# Side chains at the interface of a minibinder and a bacterial oxidase family protein

The starting design was a 64-residue minibinder, built from five strands and a helix near its C terminus, that could not be placed reliably on its target, a bacterial pyridoxamine 5'-phosphate oxidase family protein. All structures and binding outcomes described here were computed, not measured.

Target sequence: MTHPELLAYAHRSVLCWLATVDAEGGPSVSPKEIFAVVEGGARVVIANIASPESVRNIRHHPQVGLSFIDVFVQKGCKIKGRAQVLTADDPDFARWAAPLQAMAGERFALRSLIVVHPHTVEPIVAPSYRLYPDQTTEAGQYDAARAQYNAIPRPD

Starting binder sequence: MIRIREDEIGNRYYFIYDDEGNLLASLLFVYDPETDRSYLAIVVLWIDGRWYVIAFPEAYEEFR

Predicted complex (target, then binder):
């Protein structure tokens, strides 16, 4: 029931990307900023602050994709699973909302959550780790990505 | 500044801000109605624009 890859990559990922399908079969992929992996990787809980499309799609078609990526080293995981939407009417809402509310701060009242139950979890690994294993390190990939992104601390 | 909030099931949140109103840290205390006790479950820290989540083992695996 545990998914250690989820535990590892959730804390290394700034965003996760949720894929949903609308009533016509059209895919939608949206970033989610506030999420937690709970129950040892059995669930991913996602704050739904302003994403009515994701909610509509999940209610119509609960099969979803979810991905996490450490963009600096190009490692992560992708998930296939089922999602459900919880609101304040659900008895478990407050329990699952609590860690997300702590992350969101007090400015956002969480009105709903997206809870993803993973069915499969697969690694995401940049090809160079496979093609050039003796030359590819996380430190090297990190340094190259910093340069590529031009990542400079903001003044102030 | 510290702001304290409580939800309807008794969880308590401490939100800690700097002088400019930026959130520096959050503490989540989870209330257990079976024992009538609260325990620190999560600490969130914001350092240099990044956030770090520290989950305590009992609370991390037993979110209620």
């Amino acid at each position: 029931m545990t998914h250690p890859e989820l535990l590892a990559y959730a804390h290394r990922s700034v965003l996760c990307w949720l894929a949903t399908v609308d009533a016509e079969g059209g895919p939608s992929v949206s970033p989610k900023e506030i999420f937690a992996v709970v129950e040892g990787g059995a669930r991913v809980v996602i704050a739904n602050i302003a994403s009515p499309e994701s909610v509509r799609n999940i209610r119509h078609h609960p099969q979803v994709g979810l991905s996490f990526i450490d963009v600096f080293v190009q490692k992560g995981c992708k998930i296939k699973g089922r999602a459900q939407v919880l609101t304040a009417d659900d008895p478990d809402f407050a329990r699952w909302a609590a860690p997300l509310q702590a992350m969101a701060g007090e400015r956002f009242a969480l009105r709903s959550l997206i809870v993803v139950h993973p069915h499969t979890v697969e690694p995401i690994v940049a090809p160079s780790y496979r093609l050039y294993p003796d030359q590819t390190t996380e430190a090297g990939q990190y340094d190259a990505a910093r340069a590529q992104y031009n990542a400079i601390p903001r003044p102030d | 500044m510290i702001r304290i909030r409580e939800d309807e099931i008794g969880n308590r949140y401490y939100f800690i801000y700097d002088d400019e109103g930026n959130l520096l840290a959050s503490l989540l205390f989870v209330y257990d109605p079976e024992t009538d006790r609260s325990y620190l479950a999560i600490v969130v820290l914001w350092i240099d624009g990044r956030w770090y989540v520290i989950a305590f083992p009992e609370a991390y695996e037993e979110f209620r």

Each trial made one substitution in the binder and was compared with the baseline, the best design up to that point.

## The binder's helix and fifth strand

In trial 1, Phe63Lys ranked about the same as the start and was not kept. Neither an aromatic ring nor a charged chain at this helix position gave a dependable pose, so there were no contacts to interpret.

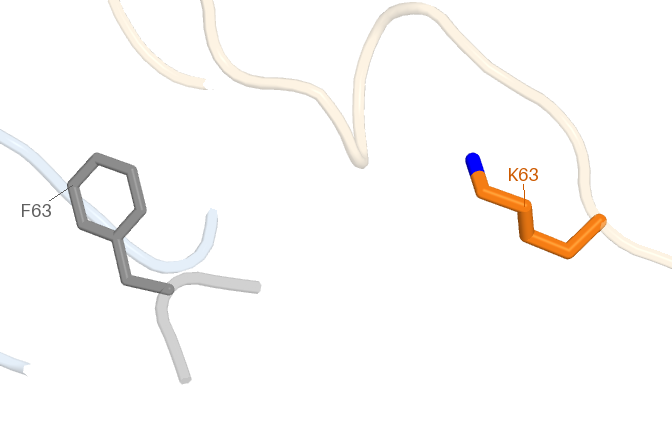
Phe63Lys, with the old binder overlaid on the new pose, the old side chain gray and the new one orange; target residues, blue in other close-ups, are too distant to appear. In every panel, a dashed line is a polar contact in that particular model; the description keeps to bonds found in a majority of the models.

Trial 2, Ala55Trp, was predicted to bind more tightly and became the baseline. The binder now had a defined pose, with the new indole on its fifth strand lying against target Ala36, Pro99 and Met103. A broad ring probably covered this nonpolar patch as a methyl group could not.

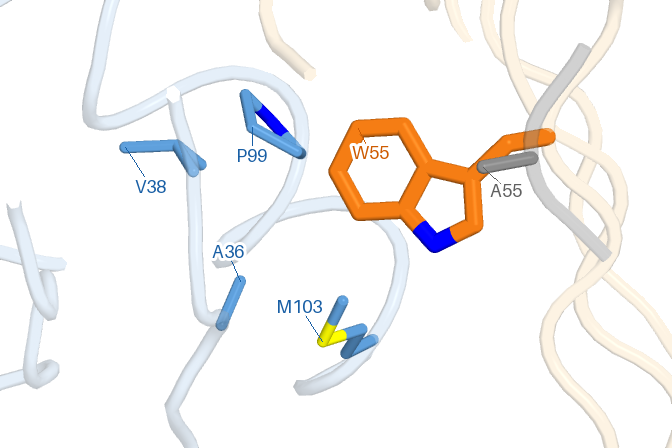
Ala55Trp with target Ala36, Val38, Pro99 and Met103.

Trp51Arg, in trial 3, was expected to enhance affinity greatly and was carried forward alongside Ala55Trp. Also on the fifth strand, the old tryptophan had only grazed target Met103, whereas arginine hydrogen-bonded to the backbone of target Glu33. A long, flexible donor apparently suited this spot, even though binder Tyr13 lost contact with target Ala102.

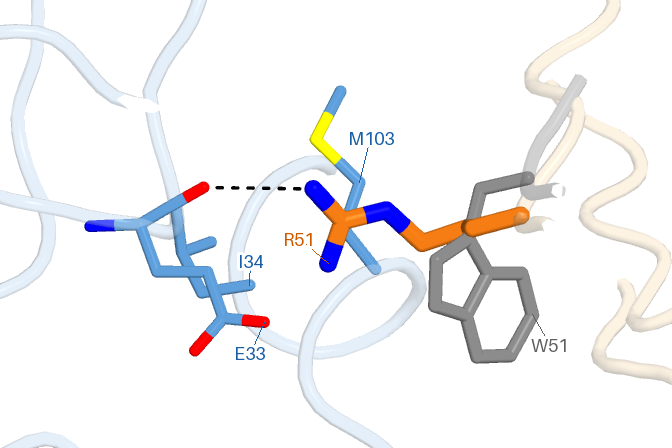
Trp51Arg with target Glu33, Ile34 and Met103.

## The C terminus and first strand

Trial 4 tested Arg64Thr, which ranked far worse. The binder's terminal residue kept its main-chain hydrogen bond with target Gly40 but lost its bonds to target His11 and the Val37 backbone. Threonine was presumably too short to reach them, and new packing between binder Arg51 and target Met103 did not compensate.

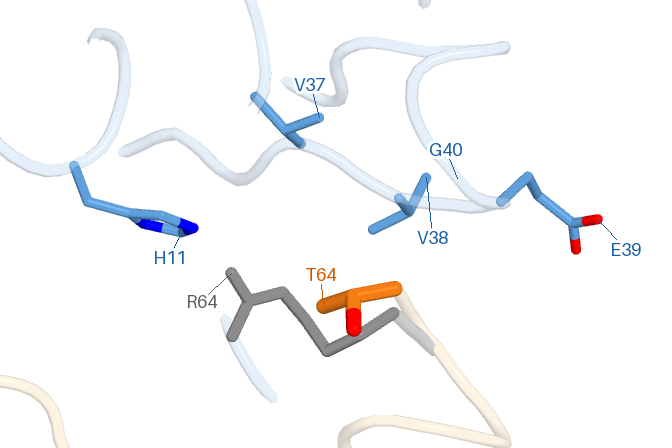
Arg64Thr with target His11, Val37, Val38, Glu39 and Gly40.

In trial 5, Arg5Leu left predicted affinity essentially unchanged, so arginine stayed. On the first strand it had no persistent target partner, while leucine rested against target Glu106. A hydrocarbon beside a charged residue may have offered little.

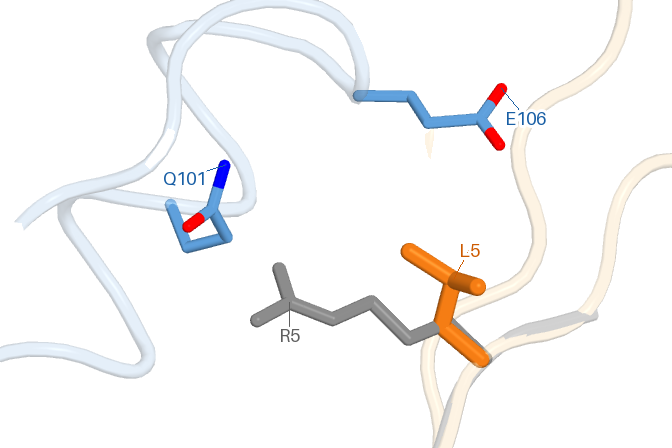
Arg5Leu with target Gln101 and Glu106.

## The sheet facing target Pro99 to Glu106

Val44Thr, in trial 6, was predicted to bind far more weakly. Valine on the fourth strand had nestled against target Ala102 and Met103, but threonine merely brushed target Leu131. Binder Leu28 and Phe63 also parted from target Pro99, and Phe63 no longer packed against target Arg95. Since valine and threonine are similar in shape, the likely cause was a hydroxyl introduced into a nonpolar contact.

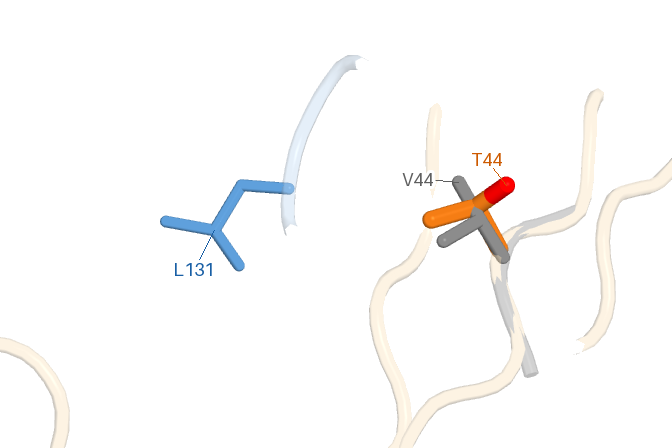
Val44Thr with target Leu131, the old binder overlaid on the new pose.

Trial 7, Ile42Ala, was expected to reduce affinity. Isoleucine had reached from the fourth strand to target Pro99, whereas alanine made no lasting contact. Binder Tyr13 and Ser26 gained packing against target Ala102, as did binder Arg51 against target Met103, but covering the proline seemed to matter more.

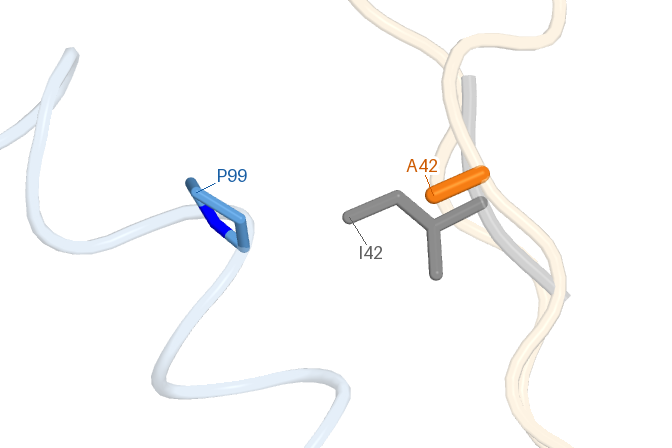
Ile42Ala with target Pro99.

In trial 8, Trp55Gly ranked far worse. Removing the side chain erased its packing against target Ala36, Pro99 and Met103, and the binder shifted. Binder Glu62 lost its hydrogen bond and salt bridge to target Arg95, and binder Phe63 its main-chain bond with target Glu39. This suggested that the indole helped position the binder's helix too.

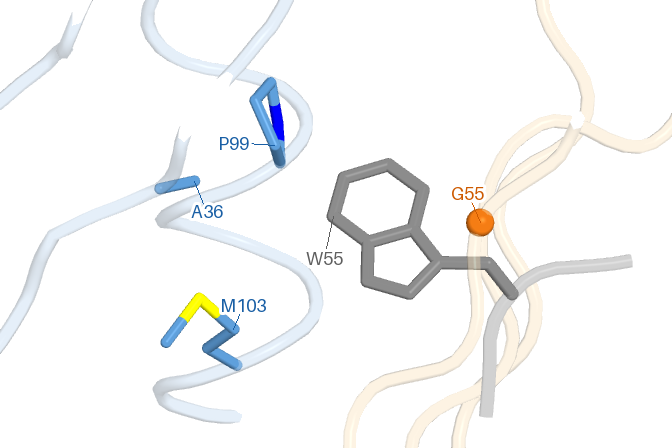
Trp55Gly with target Ala36, Pro99 and Met103.

The Trp55Phe variant of trial 9 was expected to be a much weaker binder. Phenylalanine retained target Met103 and met His11, but gave up Ala36 and Pro99. Binder Glu62 lost its backbone bond to target Arg95, while binder Phe63 lost its links to target Glu39 and Arg95. Aromatic character alone was apparently insufficient without tryptophan's size and shape.

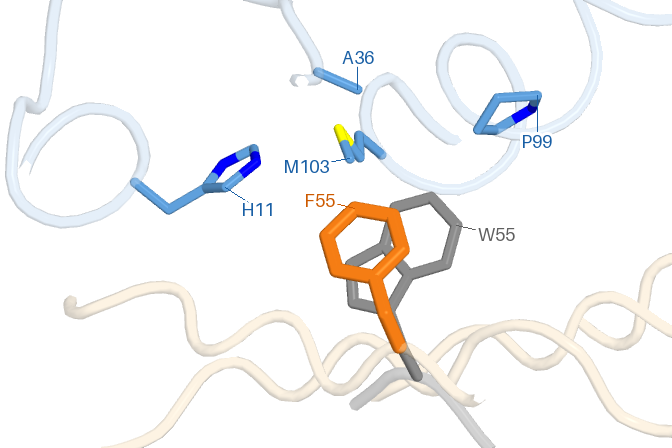
Trp55Phe with target His11, Ala36, Pro99 and Met103.

Trial 10 introduced Phe15Asn, which was expected to reduce affinity sharply. The ring on the second strand had lain across target Gly105 and Glu106, and asparagine kept only the latter. Binder Leu28 also left target Pro99, although binder Tyr13 and Arg51 gained packing. Glycine leaves the backbone exposed, and a flat ring probably covered it better than a small polar amide.

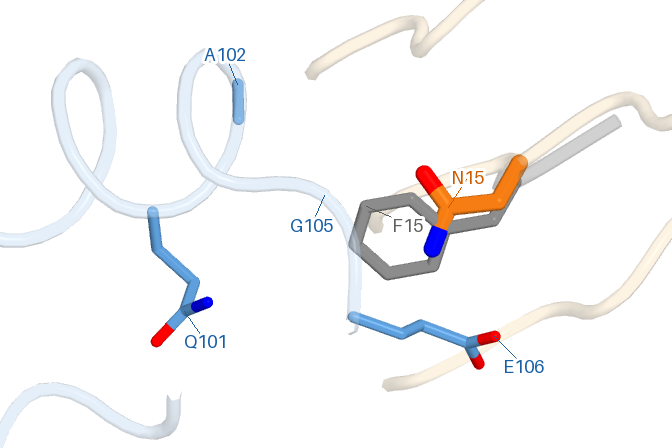
Phe15Asn with target Gln101, Ala102, Gly105 and Glu106.

## Around target Gly40 and Arg95

In trial 11, Arg64Asn was predicted to bind much more weakly. The terminal hydrogen bonds to target His11, Val37 and Gly40 gave way to glancing contact with Val38, Glu39 and Gly40, and binder Phe63 came away from target Arg95. As with threonine, polarity without arginine's reach or charge seemed inadequate.

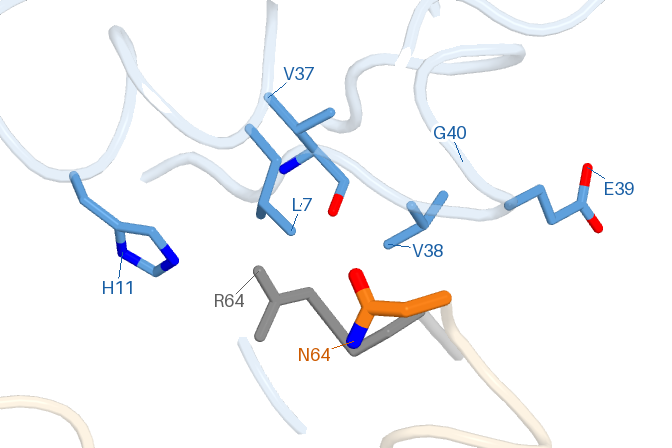
Arg64Asn with target Leu7, His11 and Val37 through Gly40.

Glu62Leu ranked worse in trial 12. Glutamate in the binder's helix had held target Arg95 through a salt bridge and a backbone hydrogen bond. Leucine, unable to pair with the positive charge, hardly met that arginine.

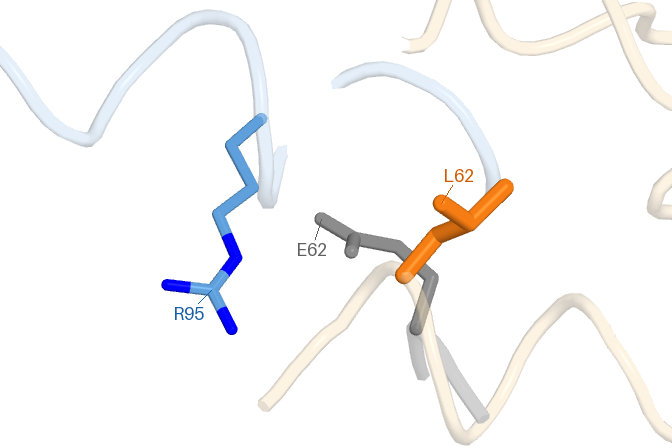
Glu62Leu with target Arg95.

Trial 13, Glu62Asp, ranked about level with the baseline and was not adopted. The shorter acid kept the backbone hydrogen bond to target Arg95 but lost the salt bridge. Read beside the leucine result, this suggested that the backbone bond, or simply an acidic side chain nearby, mattered more than the bridge itself.

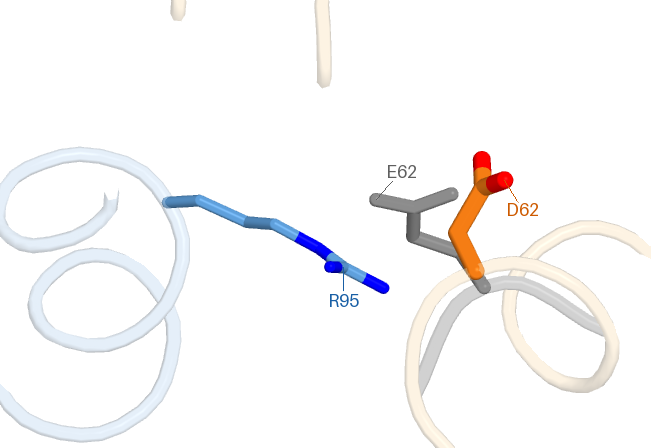
Glu62Asp with target Arg95.

## The fourth strand, helix and second strand

In trial 14, Val44Ile was expected to give a far weaker binder. Isoleucine still lay against target Ala102 and Met103, and binder Tyr13 and Ser26 gained contact with that alanine, but binder Arg51 lost its bond to the target Glu33 backbone. Extra bulk may have disturbed a close fit, though the contacts did not fully explain so large a drop.

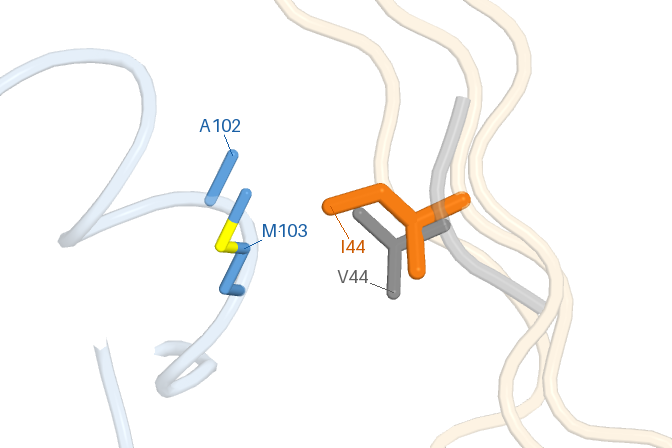
Val44Ile with target Ala102 and Met103.

Phe63Leu, in trial 15, was predicted to bind more weakly. Phenylalanine had packed against target Arg95, Trp96 and Pro99 while its main chain bonded with target Glu39. Leucine made only a backbone hydrogen bond to Arg95, and binder Glu62 lost its salt bridge, although binder Tyr13 gained target Ala102. The smaller side chain probably seated the helix less well.

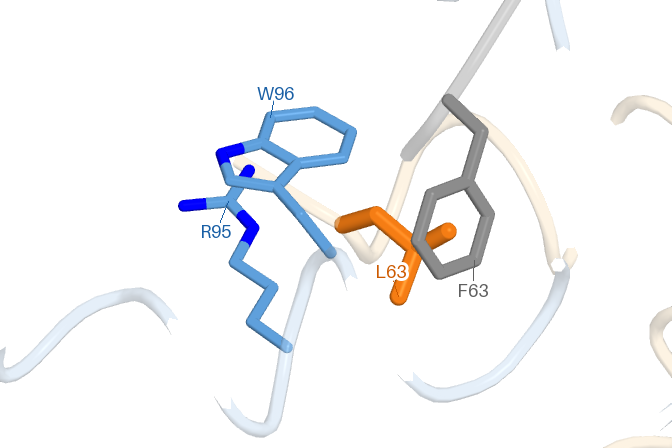
Phe63Leu with target Arg95 and Trp96, the old binder overlaid on the new pose.

Trial 16, Ile47Tyr, made no appreciable difference to predicted affinity and was set aside. Neither residue at this fourth-strand position engaged the target consistently, which likely explained the tolerance.

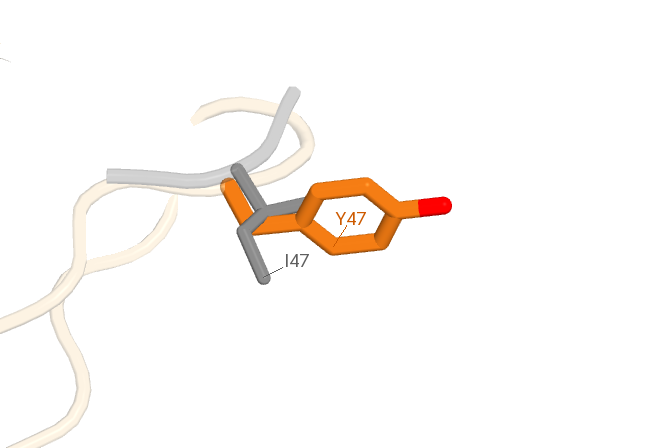
Ile47Tyr, with no target residue near enough to draw.

In trial 17, Tyr13Phe was expected to enhance affinity and became the baseline. The ring on the second strand kept its contacts with target Ala98 and Gln101 and added Ala102, against which binder Ser26 now also packed. Removing the hydroxyl may have let the ring settle more comfortably on the target helix. Similar Ala102 contacts had appeared in poorer variants, however, so they alone did not guarantee a gain.

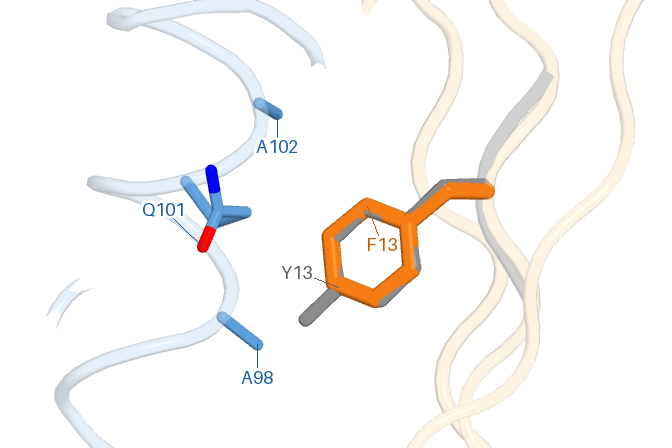
Tyr13Phe with target Ala98, Gln101 and Ala102.

## The interface as a whole

The best design carried Tyr13Phe/Trp51Arg/Ala55Trp. It ranked far better than the start, and its interface was predicted with confidence.

Final binder sequence: MIRIREDEIGNRFYFIYDDEGNLLASLLFVYDPETDRSYLAIVVLWIDGRRYVIWFPEAYEEFR

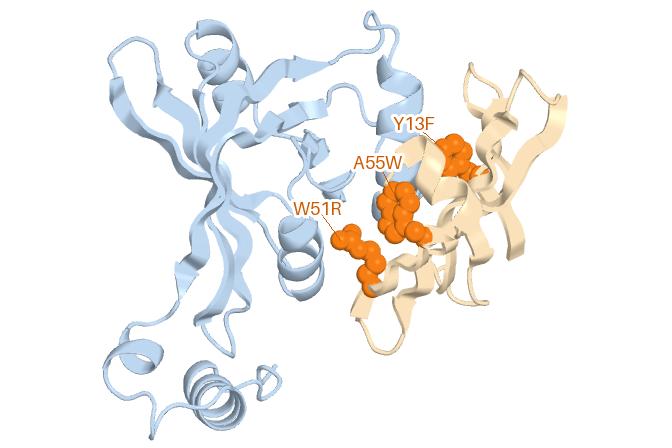
The whole final complex, with the target pale blue, the binder pale orange and the Tyr13Phe/Trp51Arg/Ala55Trp side chains as orange spheres.

The predictions favored a closely fitted nonpolar surface over the target stretch from Ala98 to Gly105. On the binder, that meant tryptophan at 55, valine at 44, isoleucine at 42 and phenylalanine at 13 and 15, with another phenylalanine at 63 against target Arg95, Trp96 and Pro99. Around this core, they favored arginines at binder positions 51 and 64, reaching the target backbone at Glu33 and Val37, and either acidic residue at 62 beside target Arg95.

Binder positions 5 and 47 tolerated the substitutions tried. The changes to avoid, according to the predictions, were shrinking the large nonpolar side chains at 15, 42, 55 and 63, adding polarity or bulk at 44, replacing the acid at 62 with a hydrocarbon, and shortening the terminal arginine.